The chemical problem at this site was how to cover a greasy patch without stranding the polar groups around it. The target, a Rossmann fold domain-containing protein from Erythrobacter, presented a helix carrying a tyrosine and a methionine among acidic side chains, with loops and a strand alongside. The binder was a nanobody, numbered here sequentially rather than by an antibody scheme. Every structure and every verdict on binding came from computation, not measurement.

The target sequence: MAEQVVQTIGDLHESSLAAAKAFFDDHYDRTLELLGGENVKSLVIALPAAGPDHDDWRRTLARDLARAQTPKRVNVMGASNPDAAQEMLTYLRNAPGVTGQYLAAHE

The starting nanobody: QVQLVESGGGLVQAGGSLRLSCAASGSTSSIKFMGWYRQAPGKQRDFLAVILSPRRTAYADSVKGRFTISRDNAKNTAYLQMNSLKVEDTAVYYCAAWTYDNLEKEYWGQGTQVTVSS

Co-folded model of the target and the binder:
Amino acid sequence: MAEQVVQTIGDLHESSLAAAKAFFDDHYDRTLELLGGENVKSLVIALPAAGPDHDDWRRTLARDLARAQTPKRVNVMGASNPDAAQEMLTYLRNAPGVTGQYLAAHE
Amino acid sequence: QVQLVESGGGLVQAGGSLRLSCAASGSTSSIKFMGWYRQAPGKQRDFLAVILSPRRTAYADSVKGRFTISRDNAKNTAYLQMNSLKVEDTAVYYCAAWTYDNLEKEYWGQGTQVTVSS
Repeated sequence: MAEQVVQTIGDLHESSLAAAKAFFDDHYDRTLELLGGENVKSLVIALPAAGPDHDDWRRTLARDLARAQTPKRVNVMGASNPDAAQEMLTYLRNAPGVTGQYLAAHE
Repeated sequence: QVQLVESGGGLVQAGGSLRLSCAASGSTSSIKFMGWYRQAPGKQRDFLAVILSPRRTAYADSVKGRFTISRDNAKNTAYLQMNSLKVEDTAVYYCAAWTYDNLEKEYWGQGTQVTVSS
């Protein structure tokens, strides 16, 4: 049974406002579909690595989704390194007190 | 198989600093992750920071820029440097660890009280 589901998004936009718009235009409906899954207890939205100008919309996304989807956990991860991403995903699977966070998986 | 003991808590004025320590003993070479959490009265235990690997850390938004997690492998000790403390940081602070051989079982210390006065 899947307890943690990962939604990997490979490309958005370098501009923070355009990236946020693209997420909601192109990916948000899929996010809700994944969260509706019968055995989903945790969702991680894995986004491309981005500079600090993306922090606010990513943090707000994580916080608002986690609040709306309680008791399911929702976290957002930024990663450009597959090993860093996998390490973060392993932590998030096993840390049930972590929700509503934007976590950067940088080197 | 891993025991964790926190120390360094106490009373501090707002704006001040504290450094918490978490001494690990037992099968310490099996520790994969170490982290810090806190619990204020009437609230759930909140994530603060984690060391995922020697060079990779992550922080909760509420403490980013003010708190720094580090680890001294020679001493099997994790630290939480807390700067610019606020009354809202008042809580029992817990150290946590996860081991390579059973990531589904987290180990916890007994906690150390931090009280920030205005």

In the starting model, the nanobody gathered Phe33, Tyr37, Phe47, Val50, Leu52 and Trp98 around the target's Tyr91, while its CDR2 loop met the target's Glu87. All mutations were in the nanobody, and each trial was compared with the baseline, the best design up to that point.

The first trial changed phenylalanine 33 to leucine, leucine 52 to tyrosine and tyrosine 59 to arginine. In CDR1, Phe33 had rested against the target's Thr90 and Tyr91; in CDR2, Leu52 had met its Glu87, Met88 and Tyr91, and Tyr59 had grazed its Leu103. The variant was predicted to engage the target far less tightly than the baseline. No reliable pose emerged, so no one mutation could be blamed.

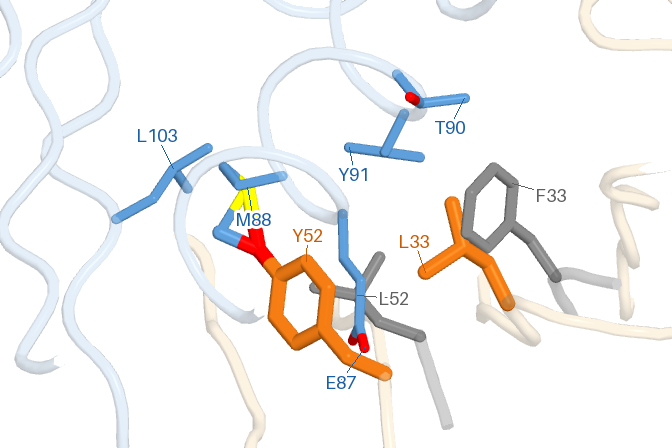
Leu33 and Tyr52 near target Glu87, Met88, Thr90 and Tyr91, with old side chains gray, new ones orange and target residues blue. Throughout, dashed lines are the polar contacts of just the one model drawn; the text goes by what most predictions agree on, which may be fewer bonds.

The next trial combined serine 53 to asparagine, arginine 56 to tyrosine and tryptophan 98 to threonine. Ser53 and Arg56, both in CDR2, had held the target's Glu87 by a hydrogen bond and a salt bridge respectively, while Trp98 in CDR3 had covered its Tyr91, Asn94 and Ala95. For predicted binding, the combination was severely detrimental. Again the model could not place the binder with confidence.

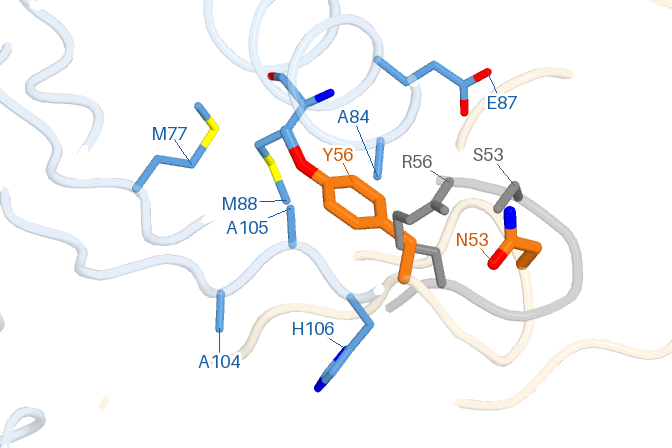
Asn53 and Tyr56 near target Ala84, Glu87, Met88 and His106.

Arginine 56 to tyrosine was then tried alone, replacing a residue that lay against the target's Ala84 as well as pairing with Glu87. This binder likely ranked far below the baseline. It had no dependable pose, which suggested that the starting design relied on that salt bridge.

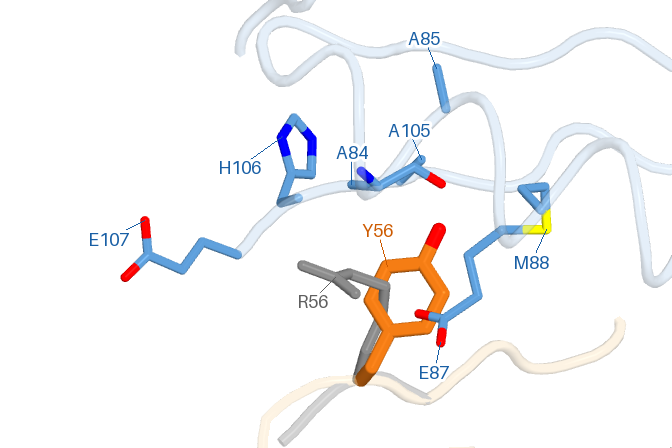
Tyr56, laid onto the earlier design's pose, near target Ala84, Glu87 and His106.

Phenylalanine 33 to threonine removed the ring lying across the target's Thr90 and Tyr91. In the calculation, it badly underperformed the baseline. Thr33 reached only Tyr91, and the binder's Ser53 lost its hydrogen bond to Glu87. A small polar side chain probably could not fill the space against the helix.

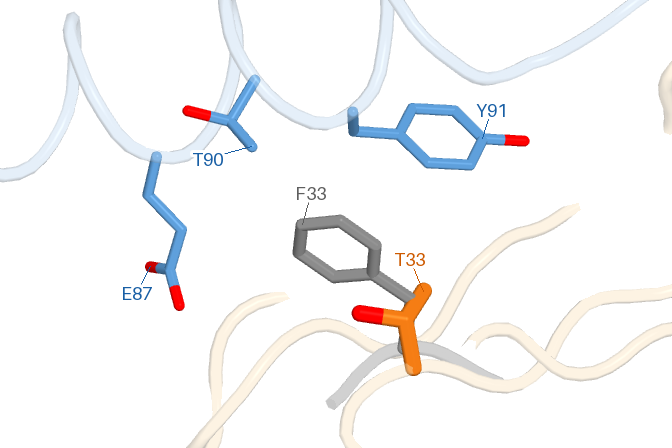
Thr33 with target Glu87, Thr90 and Tyr91.

Serine 53 to asparagine came next with tryptophan 98 to arginine and glutamate 104 to aspartate. Besides the Ser53 bond to the target's Glu87, this involved its Asn94, whose backbone Trp98 had hydrogen-bonded and which CDR3's Glu104 had brushed. The variant was modelled as engaging about as tightly as the baseline. Asn53 kept the bond to Glu87, Arg98 bonded to the backbone of Tyr91 and Asn94, and Asp104 bonded to Asn94. The added hydrogen bonds brought no evident net gain.

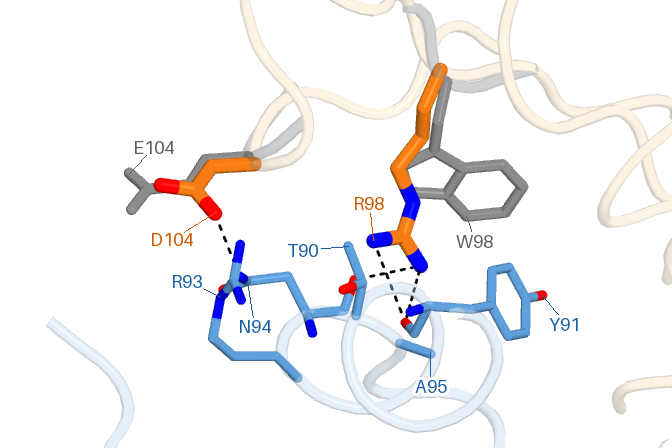
Arg98 and Asp104 near target Tyr91, Asn94 and Ala95.

Another trial changed leucine 52 to phenylalanine, serine 53 to threonine and glutamate 106 to arginine. The first two had sat on the target helix around Glu87, and CDR3's Glu106 had just reached the target's Pro96. The computed effect on binding was strongly detrimental. The nanobody adopted a different pose, with Phe52 on the target's Gly10, Thr53 bonded to Asp11 and Arg106 paired with Asp83. The altered CDR2 may have fitted the original site poorly.

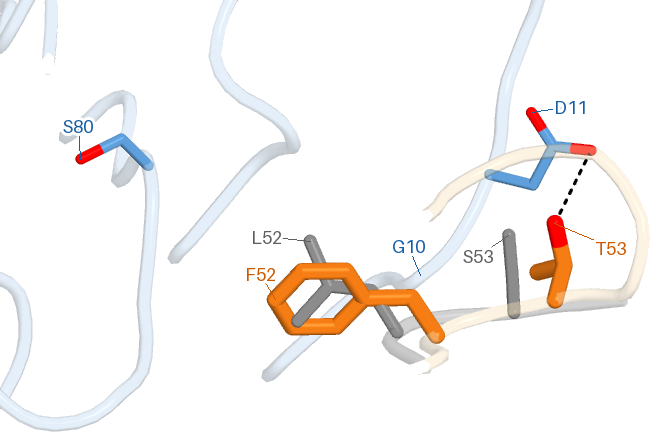
Phe52 and Thr53 near target Gly10, Asp11 and Ser80, with the old binder laid onto the new pose.

Lysine 32 to glutamine altered a CDR1 residue that only skimmed the target's Glu87 and Thr90. The binder likely ranked alongside the baseline. Gln32 made no lasting contact, so the charge apparently mattered little in this design.

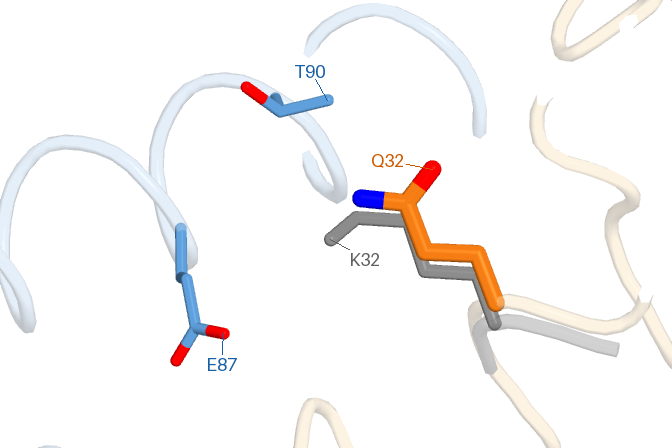
Gln32 with target Glu87 and Thr90.

Tryptophan 98 to arginine, on its own, replaced the indole over the target's Tyr91, Asn94 and Ala95. It was predicted to outperform the baseline and was carried forward. Arg98 packed against Tyr91 and Asn94 and hydrogen-bonded to the backbone of both. Carbonyls exposed at the end of a helix suit a guanidinium group, which probably explained the gain. The mutations at 53 and 104 had seemingly offset it earlier.

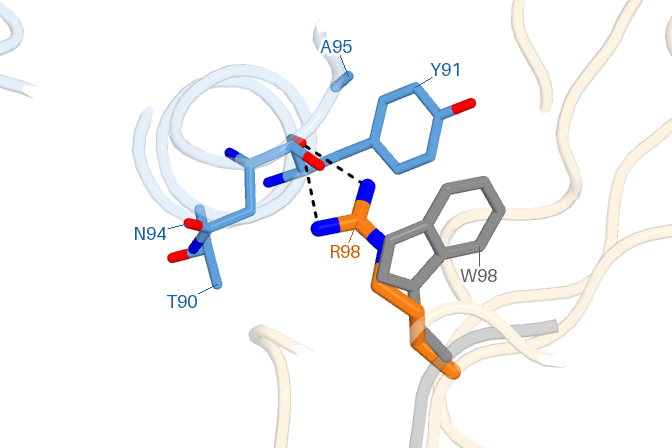
Arg98 with target Thr90, Tyr91, Asn94 and Ala95.

Proline 54 to glutamate changed a CDR2 residue with no persistent target contact. The variant was expected to bind about as tightly as the new baseline, and was not kept. Glu54 likewise stayed clear of the target.

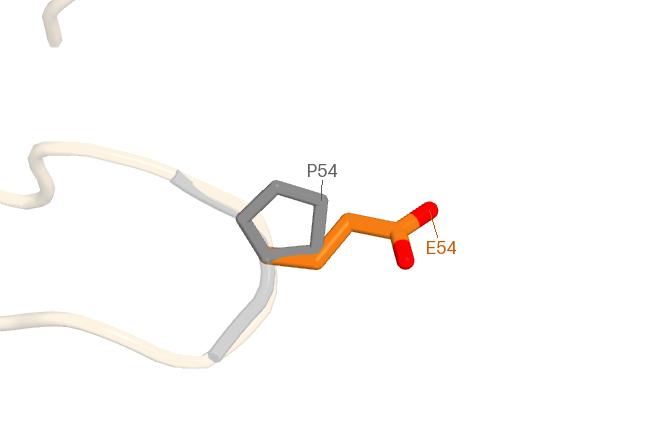
Glu54, with no target residue close enough to be drawn.

Serine 53 to asparagine and arginine 56 to tyrosine were then joined by arginine 98 to methionine. In this baseline, Ser53 had bonded to the target's Glu87, Arg56 had paired with Glu87 and Glu107, and Arg98 had held the helix backbone. The set was highly detrimental to predicted binding. Asn53 lost hold of the target, Tyr56 lay on Ala84 and Glu107, and Met98 packed without hydrogen bonding. Losing polar anchors at both ends of the helix was a plausible cause.

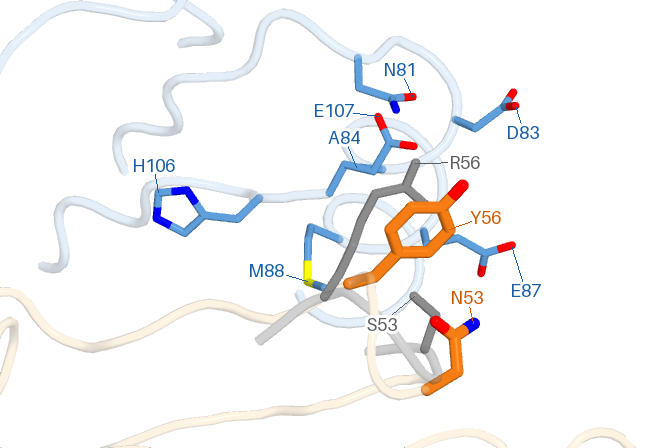
Asn53 and Tyr56 near target Ala84, Glu87 and Glu107.

Leucine 52 to phenylalanine, by itself, enlarged a side chain seated on the target's Met88 and Tyr91. The binder likely ranked far below the baseline. Phe52 kept those neighbors and reached Glu87, but the binder's Ser53 lost its bond to that glutamate. The ring was probably too bulky, consistent with both earlier variants carrying an aromatic here.

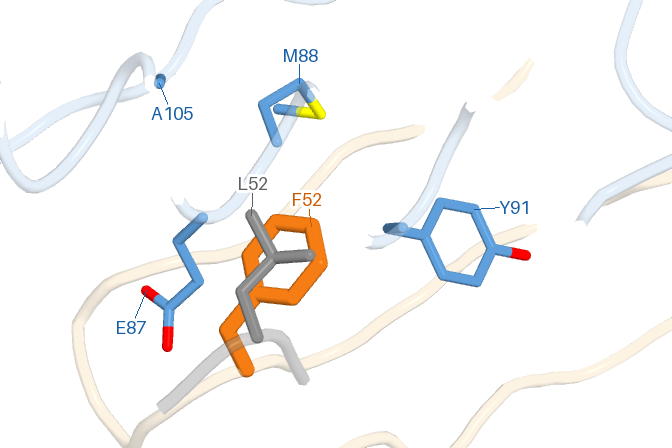
Phe52 with target Glu87, Met88, Tyr91 and Ala105.

Arginine 56 to lysine, arginine 98 to threonine and leucine 103 to histidine followed together. The arginines had supplied the salt bridges and backbone bonds just described, and the binder's Leu103, in CDR3, had grazed the target's Thr90 and Asn94. As modelled, the variant fell far short of the baseline. Lys56 touched Asp83 and Ala84 without a salt bridge, Thr98 scarcely reached the helix, and His103 made no stable contact. Keeping a positive charge at 56 had not preserved the pairing, though the causes could not be separated.

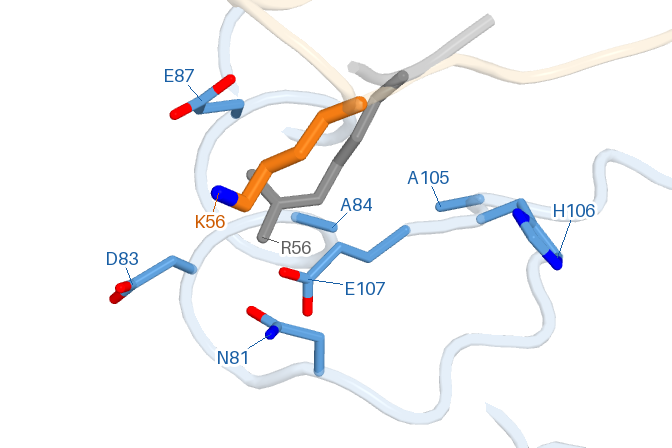
Lys56 near target Asp83, Ala84, Glu87 and Glu107.

The next trial combined serine 53 to asparagine, proline 54 to glutamate and arginine 56 to tyrosine. Ser53 had bonded to the target's Glu87, Pro54 had stood clear, and Arg56 had bridged to Glu87 and Glu107. This binder was predicted to engage more tightly than the baseline, and took its place. Asn53 both bonded to and packed against Glu87, Glu54 stayed off the target, and Tyr56 spread across Asp83, Ala84, Glu87, His106 and Glu107. Every earlier Tyr56 variant had fared badly, but none had carried Arg98 or Glu54. Anchoring by Arg98, or a loop freed of proline, may have let the ring settle; no single mutation could take the credit.

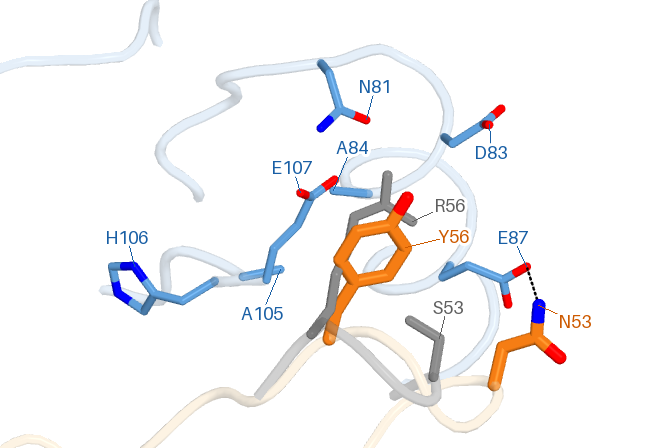
Asn53 and Tyr56 near target Asp83, Ala84, Glu87, His106 and Glu107.

Phenylalanine 33 to threonine was repeated in this background, where the ring still covered the target's Thr90 and Tyr91. It was sharply detrimental to computed binding. Thr33 now had no sustained contact at all, again pointing to a need for a large nonpolar side chain.

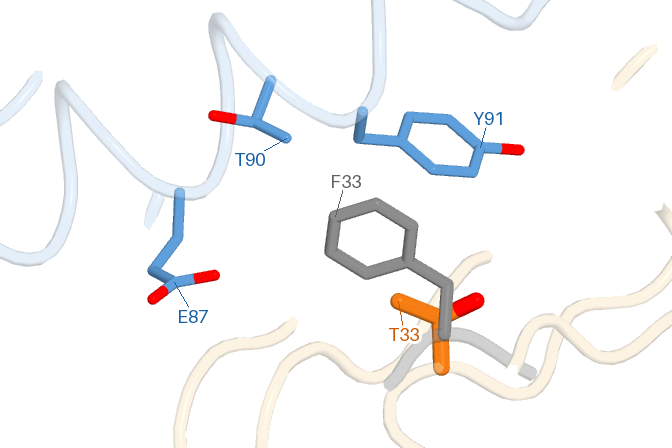
Thr33 beside target Glu87, Thr90 and Tyr91.

Asparagine 53 to methionine came with arginine 55 to glycine and leucine 103 to tyrosine. Asn53 had bonded to the target's Glu87, Arg55 in CDR2 had skimmed its Asp83, His106 and Glu107, and Leu103 its Thr90 and Asn94. The binder likely ranked far below the baseline. Methionine could not have kept the side-chain hydrogen bond, but without a trustworthy pose the cause stayed open.

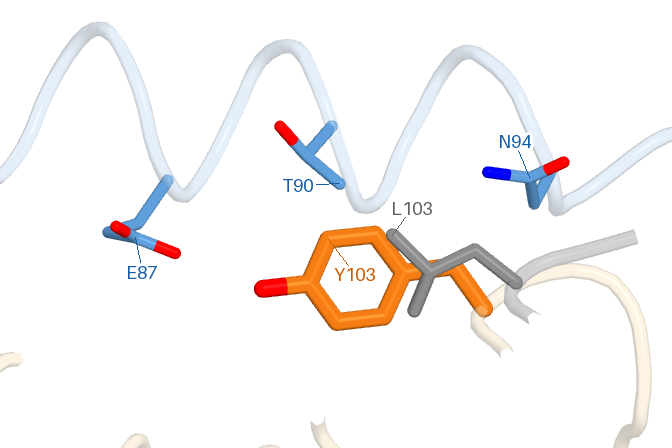
Tyr103 near target Glu87, Thr90 and Asn94.

Leucine 103 to phenylalanine changed only that light contact with the target's Thr90 and Asn94. It was predicted to underperform the baseline by a wide margin. Phe103 packed against Thr90, Tyr91 and Asn94, but the binder's Arg98 lost both its packing and its backbone bond with Tyr91, and Tyr56 left Glu87. The ring seemed to gain its contacts by displacing better ones.

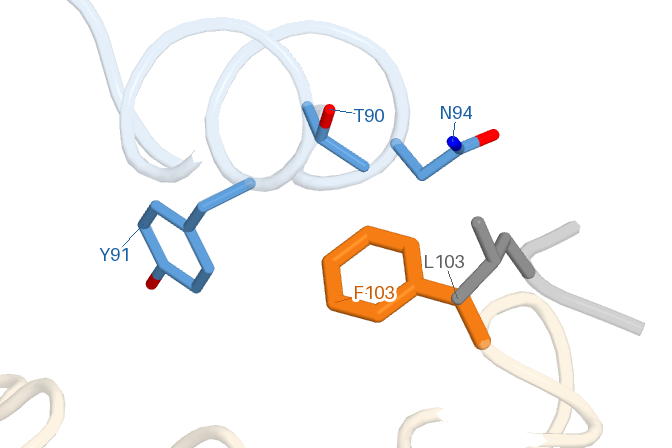
Phe103 with target Thr90, Tyr91 and Asn94.

Tyrosine 56 to threonine removed the ring spanning the target's helix and its His106 and Glu107. The variant was expected to engage less tightly than the baseline. Thr56 touched only Ala84, and the binder's Asn53 no longer packed on Glu87, suggesting that the tyrosine's reach mattered in this loop.

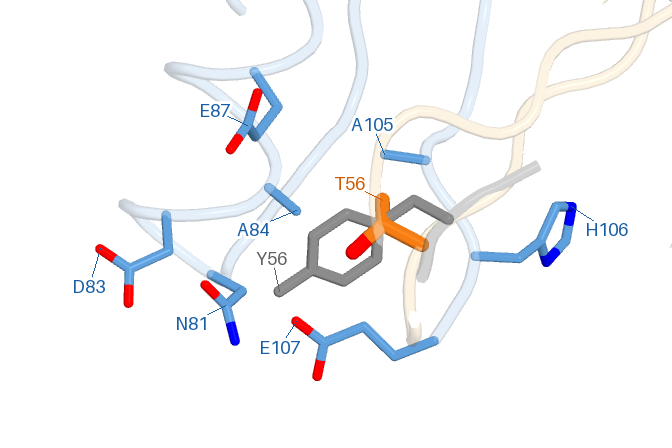
Thr56 near target Asp83, Ala84, Glu87, His106 and Glu107.

Tyrosine 59 to arginine replaced a residue that had brushed the target's Tyr102 and Leu103. For predicted binding it was detrimental. Arg59 reached the target's His106, while the binder's Tyr56 lost that contact and Asn53 its packing against Glu87. The arginine may have competed with Tyr56 for the same surface.

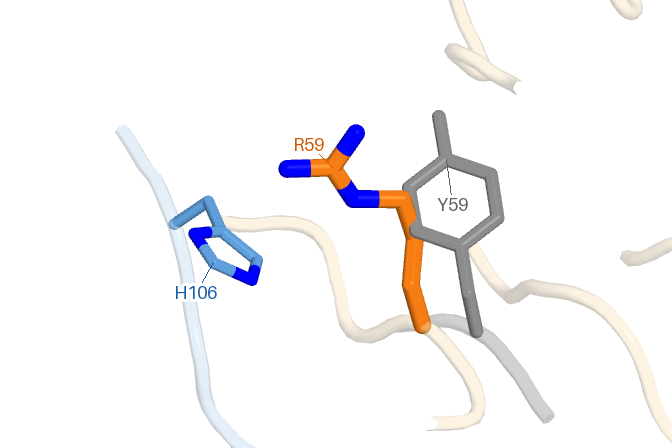
Arg59 with target His106.

The best design thus carried tryptophan 98 to arginine, serine 53 to asparagine, proline 54 to glutamate and arginine 56 to tyrosine. It was predicted to bind far better than the start, with a confidently modelled interface.

Its sequence: QVQLVESGGGLVQAGGSLRLSCAASGSTSSIKFMGWYRQAPGKQRDFLAVILNERYTAYADSVKGRFTISRDNAKNTAYLQMNSLKVEDTAVYYCAARTYDNLEKEYWGQGTQVTVSS

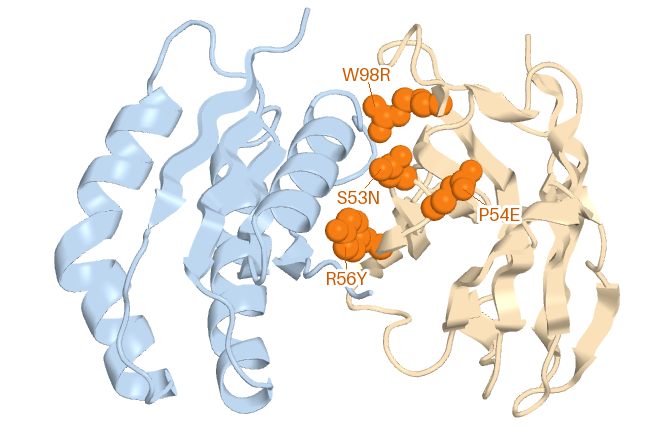
The whole final complex, with the target pale blue, the binder pale orange and side chains that differ from the start as orange spheres.

The predictions favored enclosing the target's Tyr91 with a large nonpolar residue at binder position 33 and a leucine at 52, supported by the unaltered Tyr37, Phe47 and Val50. They favored arginine at 98 for the helix backbone, and a small hydrogen-bonding side chain at 53 for the target's Glu87. Position 56 needed reach: arginine for salt bridges, or tyrosine for broad packing, the latter succeeding only alongside Asn53, Glu54 and Arg98. In the best model, the binder's Lys32 also paired with the target's Glu87, and its Asp61 with the target's Arg59. The predictions argued against shrinking 33, 56 or 98 to threonine, against rings at 52 or 103, and against arginine at 59, since an added contact tended to hurt when it disturbed the hold on Glu87 or Tyr91.